The target is an Asp23/Gls24 family envelope stress response protein from Coriobacteriia, and the sequence used here may be a single domain of it.

Target sequence: MSESEMTEGMILGPGVVETIISMAASEVEGVASVGSFAASGLRNMIAAKPTTQGIAIQPGEGDNMAVDIHIEAYSGFPLPQLAAKLRTAIADAVALQVGRNVTAVDVYIDGIQFAS

The site is mostly helical, taking in target residues from V16 to E27 and from Q81 to V98, along with loop residues such as M10, V28 and E29. The binder is a 125-residue nanobody (VHH), numbered sequentially along the chain rather than by an antibody scheme.

Starting design: QVQLVESGGGVVQPGRSLRLSCAASGSTSSILIMGWYRQAPGKQRELVASILIGIDLINYADSVKGRFTISRDNSKNTMYLQMNSLKPEDTAVYYCYAYPKITADSPPGGGNVYWGQGTQVTVSS

Computed backbone of the complex, before any changes:
């Protein structure tokens, strides 16, 4: 019972939870983009990237889940605080929208964009 | 700041309907998620229905699917919960909530979930 058919603990269709996460993350002030998969020149494509949005969900026991997310940040936002806000936004959005518990969020800041 | 005021609760017989309202005021354009929770005596607060604003993604608890409908009137900044075919198990205090977008001024570890005061729904013969 370790096949992929058991990883669909979510009632929602494929990609719906990722869409919730992406939307919540993109609305956090200081986030320039979610899913920094620009193939050319991308130096670090770490972790599981099962989606083109830079979001990976790892199902846990029961209603638990863990999230890996890749973003680019705007210059001028303290990165440790931005990462903390992202973890809060993602956990809250998943809990408030679908009632699932996010036990961990690993934030990968793949680059910095400058407003010009 | 967002202020939420619920109305429409009451006592009804099983099988009847109620419509709850949640009027929002203040910085309503910053709201990312709105919805309803309920809490029965001695139970934990549970999600009933939610809307992700912007793409209008709606989710319902399994216990209310097909009976409850969430909707919004944007011209009045008001969210509704139409509750049909009510059962005694639906007896609870119903709370509307709003979750705003996180800004640079938001605390790193705190979400700013706004809650209404709650409205009692009692389904009994």

Each mutant is made from the current lead, initially the starting design, and compared with it. All structures and effects described here are model predictions that have not been tested in the lab.

Y99Q, in the binder's CDR3, ranks far worse. The tyrosine hydrogen-bonds to target D92 and lies against D92 and L96, whereas the glutamine mutant cannot be placed on the target with confidence. Glutamine can hydrogen-bond too, but probably lacks the reach and shape to make both kinds of contact.

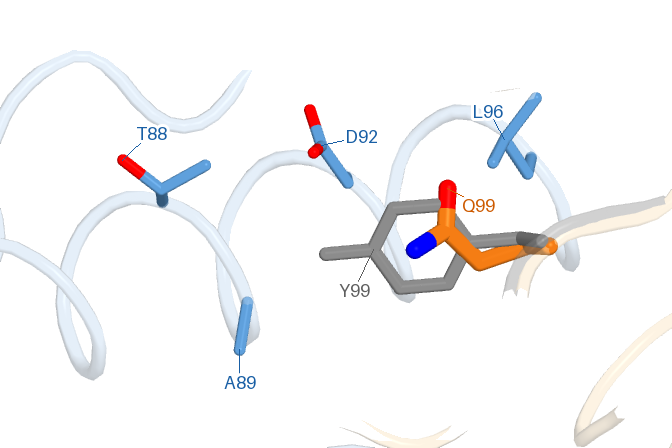
Y99Q overlaid on the lead's pose near target D92 and L96, with the old side chain gray, the new one orange and target residues blue. In every panel, a dashed line is a polar contact in that particular model; a bond that most other predictions lack is treated as absent in the text.

With L32V in CDR1, predicted affinity decreases sharply. The leucine rests on target A24, and with valine the binding mode becomes uncertain. A small alanine leaves room on a helix surface, and the shorter, β-branched valine may not fill it as leucine does.

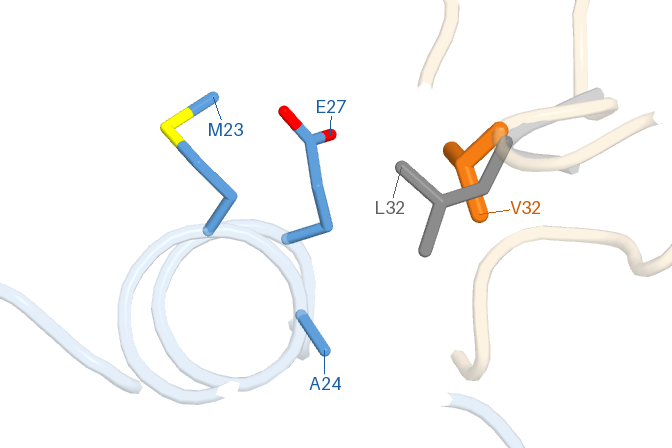
L32V beside target M23, A24 and E27.

The CDR3 mutation S106R ranks worse. The serine hydrogen-bonds through its backbone to target K85, and the arginine mutant yields no reliable complex. Since the original contact is a main-chain one, the larger, charged side chain may act by disturbing the loop that presents it.

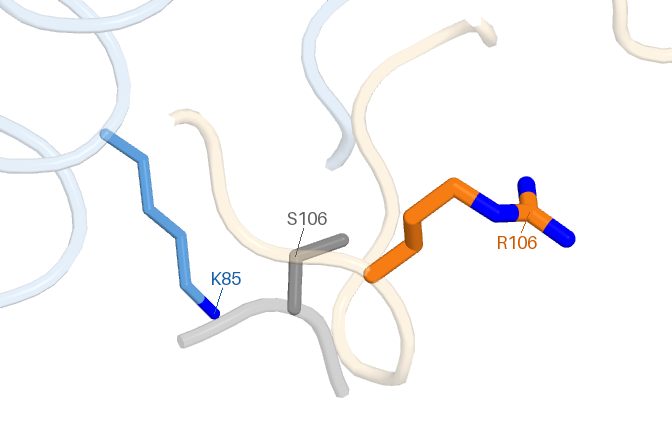
S106R superimposed on the lead's pose, with target K85.

P108I, also in CDR3, increases predicted affinity and becomes the current lead. The proline only grazes target A84, K85 and T88, while isoleucine settles against Q81 and K85. Both have aliphatic stretches beneath their polar tips that a hydrophobic side chain can cover. This gain seems to outweigh the loss of a contact between binder I33 and target L96.

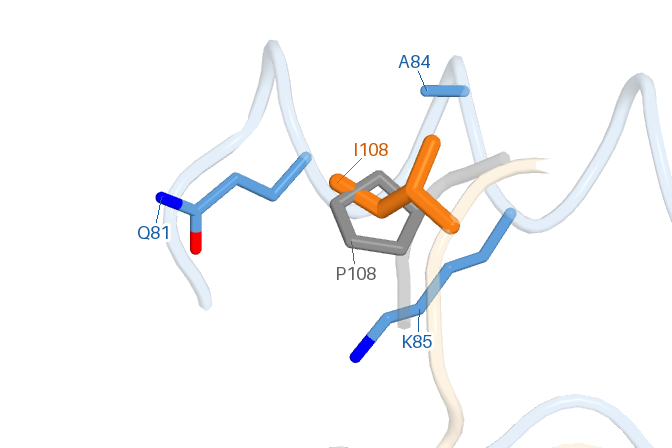
P108I with target Q81, A84 and K85.

S106D ranks far worse. In place of the serine's backbone hydrogen bond to target K85, there is no dependable binding mode to inspect. An acid might seem a good partner for a lysine, but target E29 is also close by. With both charges unfavorable here, the loop likely needs a small, neutral residue.

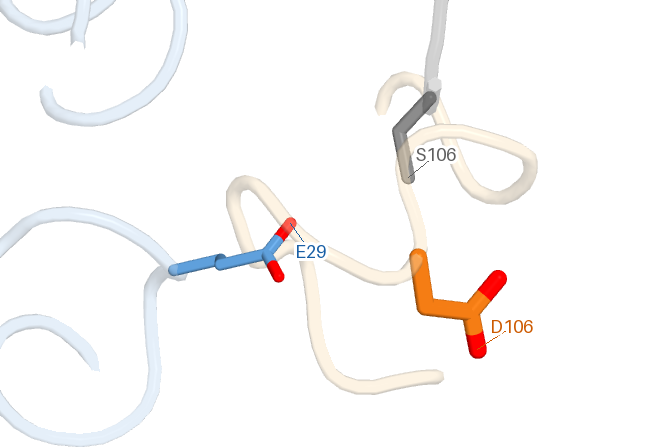
S106D overlaid on the lead's pose, near target E29.

Predicted affinity falls steeply with L32E. In the current lead, this CDR1 leucine touches target A24 and E27, and the glutamate mutant has no well-defined placement. It would bring a negative charge close to E27 and give up hydrophobic cover of A24. Together with the valine result, this suggests that both length and nonpolar character matter.

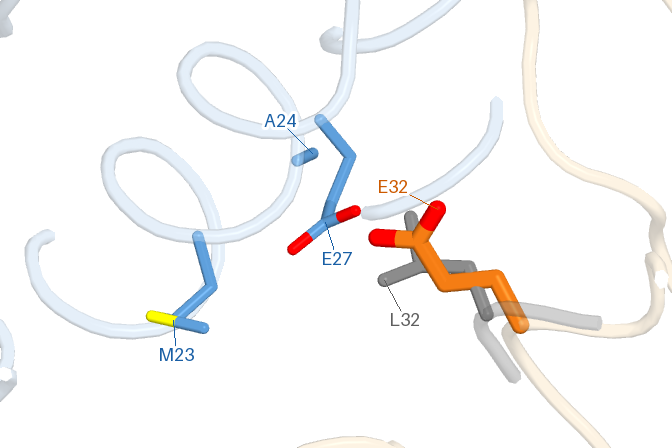
L32E beside target M23, A24 and E27.

The Y99N mutant ranks far below the current lead. The tyrosine's hydrogen bond to target D92 and its contacts with D92 and L96 give way to an uncertain complex. Asparagine is even shorter than glutamine, so it is presumably no better able to span these residues.

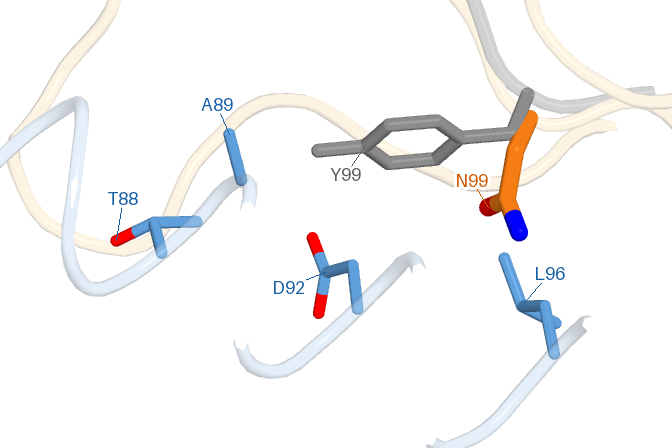
Y99N superimposed on the lead's pose, with target T88, A89, D92 and L96.

N59Y, in CDR2, ranks better and is carried forward alongside P108I. The asparagine hydrogen-bonds to the backbone of target Q97, whereas tyrosine lies against M10, Q97 and V98. A broad ring suits methionine and valine neighbors, and covering them appears to be worth more than the lost hydrogen bond.

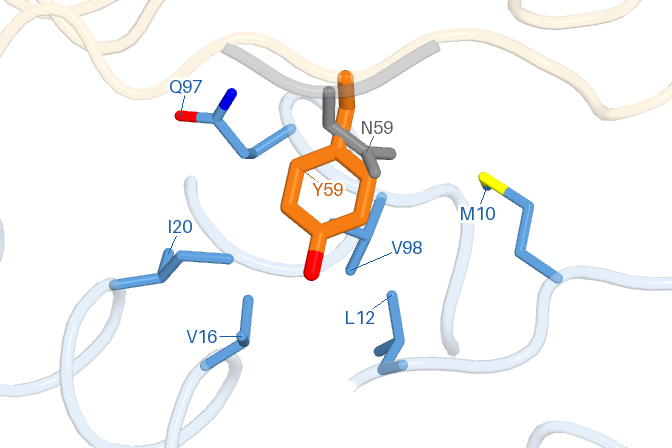
N59Y among target M10, L12, V16, I20, Q97 and V98.

A104P in CDR3 brings a large decrease in predicted affinity. The alanine's backbone hydrogen-bonds to target E29 and K85. Proline keeps the bond to K85 but merely rests against E29, as expected of a residue with no backbone NH to donate. Binder I102 also loses its main-chain hydrogen bond with E29, so the cost probably comes from loosening this whole stretch of the loop.

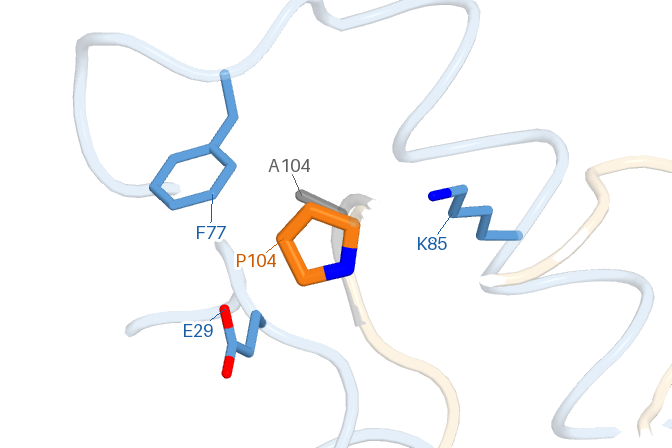
A104P with target E29, F77 and K85.

The CDR2 mutation S50A ranks much worse. The serine sits against target Q97 and hydrogen-bonds to both its side chain and its backbone, while the alanine mutant gives no trustworthy complex. Only a hydroxyl is removed, which points to these hydrogen bonds as an anchor of the interface.

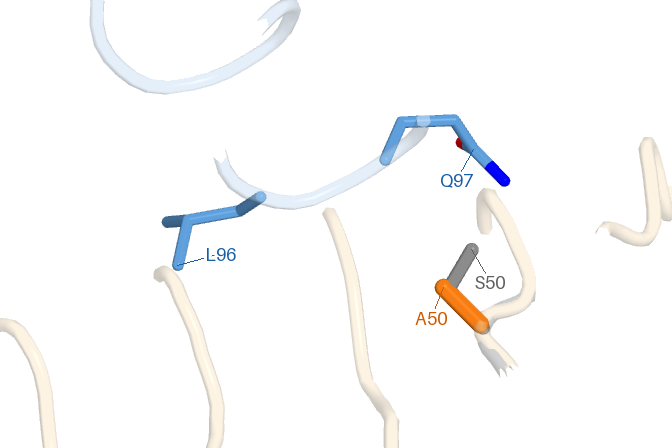
S50A overlaid on the lead's pose, near target L96 and Q97.

G110L, in CDR3, leaves predicted affinity about the same and is not kept. The glycine only brushes target T88, and leucine makes no persistent contact with the target. Extra hydrophobic bulk evidently offers little without a surface to cover.

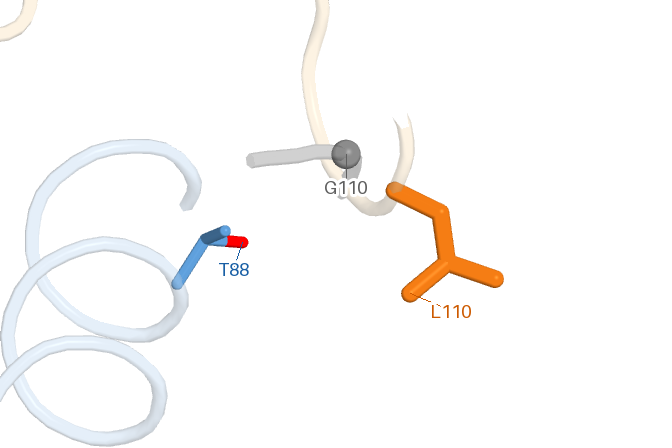
G110L near target T88.

Next door, G111A ranks about level with the current lead, which stays as it is. Neither glycine nor alanine touches the target consistently, so this part of CDR3 seems to tolerate a methyl group without profiting from it.

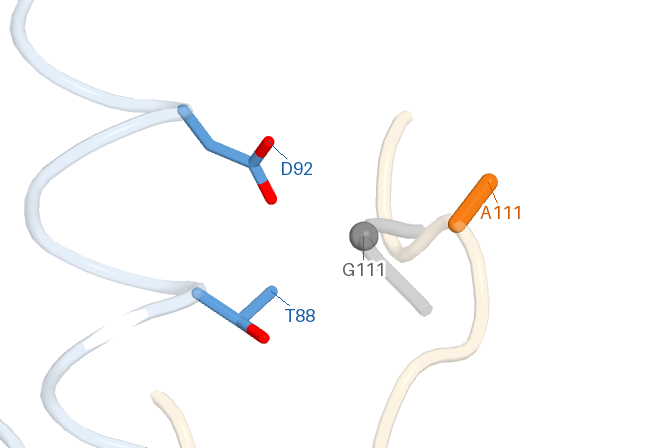
G111A with target T88 and D92.

With Y99F, predicted affinity drops sharply. Phenylalanine keeps the ring that lies against target D92 and L96 but lacks the hydroxyl that bonds to D92, and the binding mode is again unresolved. Since the amides fare badly too, the position appears to need the ring and the hydroxyl together.

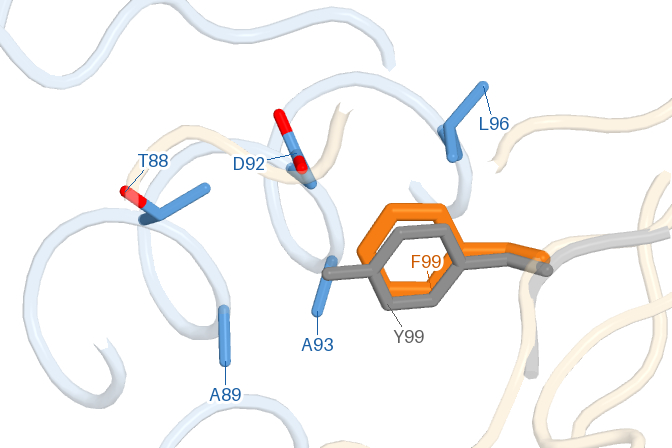
Y99F superimposed on the lead's pose, with target T88, A89, D92, A93 and L96.

I102F, in CDR3, ranks worse. The isoleucine contacts target V28 and K85 and shares a main-chain hydrogen bond with E29. Phenylalanine retains all of this and also reaches T88 and A89, so the contacts alone do not explain the decline. The rigid ring may be too bulky for the space.

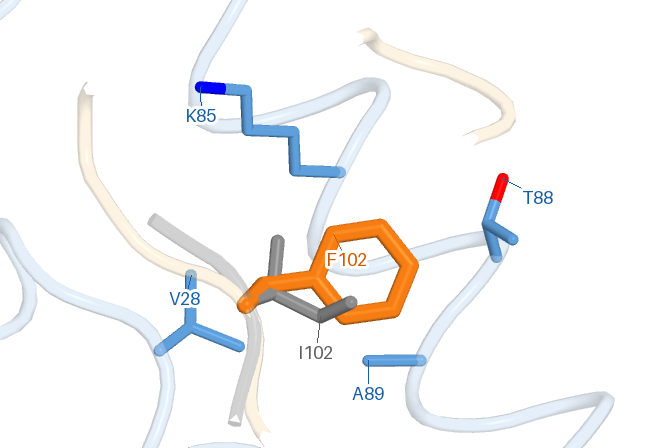
I102F among target V28, K85, T88 and A89.

Predicted affinity increases with I102L, which joins P108I and N59Y in the current lead. Leucine keeps the main-chain bond with target E29 and the contact with K85, and trades V28 for T88 and A89. The surrounding loop also engages more: binder T103 meets target E29, binder I108 meets target A84, and the backbone of binder G109 hydrogen-bonds to target T88. Phenylalanine reaches T88 and A89 as well, so the advantage more likely lies in how leucine's shape lets the loop settle.

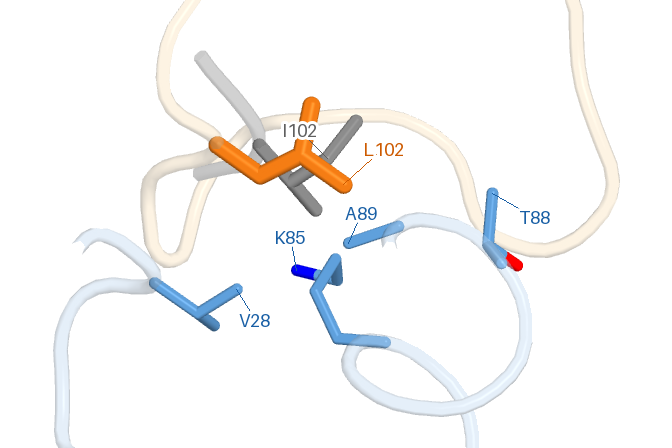
I102L among target V28, K85, T88 and A89.

Made again on this lead, Y99N ranks far worse. The tyrosine still bonds to target D92 and lies against D92 and L96, and asparagine once more leaves the complex poorly defined. The gains elsewhere do not appear to make this contact dispensable.

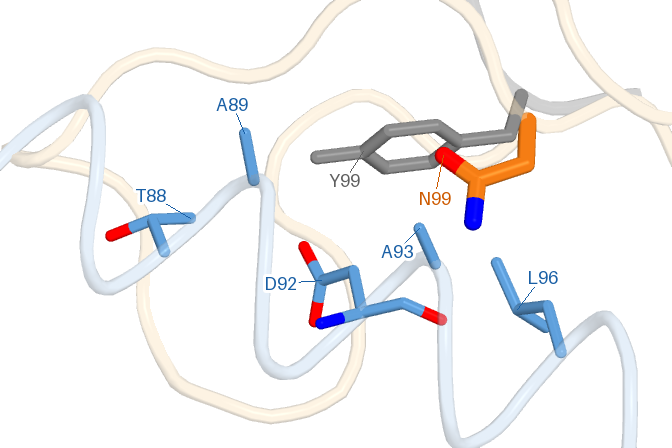
Y99N overlaid on the lead's pose, near target T88, A89, D92, A93 and L96.

The best design overall carries N59Y, I102L and P108I. It ranks far better than the starting design, and its interface is predicted with confidence.

Final design: QVQLVESGGGVVQPGRSLRLSCAASGSTSSILIMGWYRQAPGKQRELVASILIGIDLIYYADSVKGRFTISRDNSKNTMYLQMNSLKPEDTAVYYCYAYPKLTADSPIGGGNVYWGQGTQVTVSS

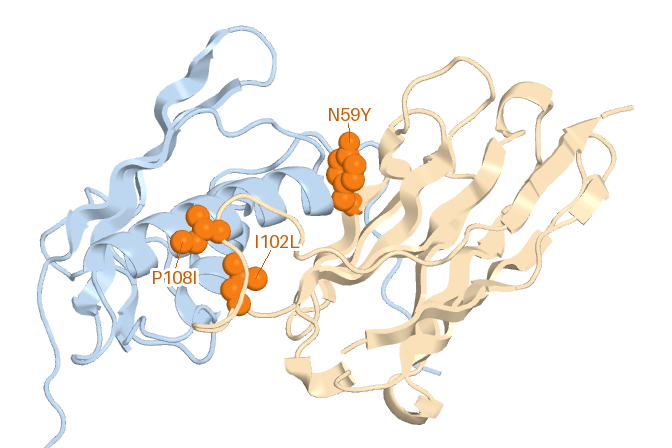
The whole final complex, with the target pale blue, the binder pale orange and the side chains that differ from the start as orange spheres.

Against this target, the predictions favor a binder with precise polar anchors surrounded by well-fitted hydrophobic side chains. Binder position 99 needs tyrosine, to bond to target D92 while covering L96, and position 50 needs the serine hydroxyl that holds target Q97. The backbone of binder residues 102 to 106 should remain free to hydrogen-bond with target E29 and K85. Around these anchors, the preferred binder residues are leucine at 32 over target A24, tyrosine at 59 over Q97 and V98, leucine at 102 against K85, T88 and A89, and isoleucine at 108 along A84 and K85. The salt bridge from binder K101 to target E27 and the contacts of binder L52 and L57 with target I20 are present in both the starting and final designs, though no mutant probes them.

In the binder, the predictions argue against removing the hydroxyl at 50 or 99, shortening or acidifying 32, placing proline at 104, charging 106 and putting phenylalanine at 102. Added bulk at 110 or 111, which make little or no contact with the target, brings no predicted benefit.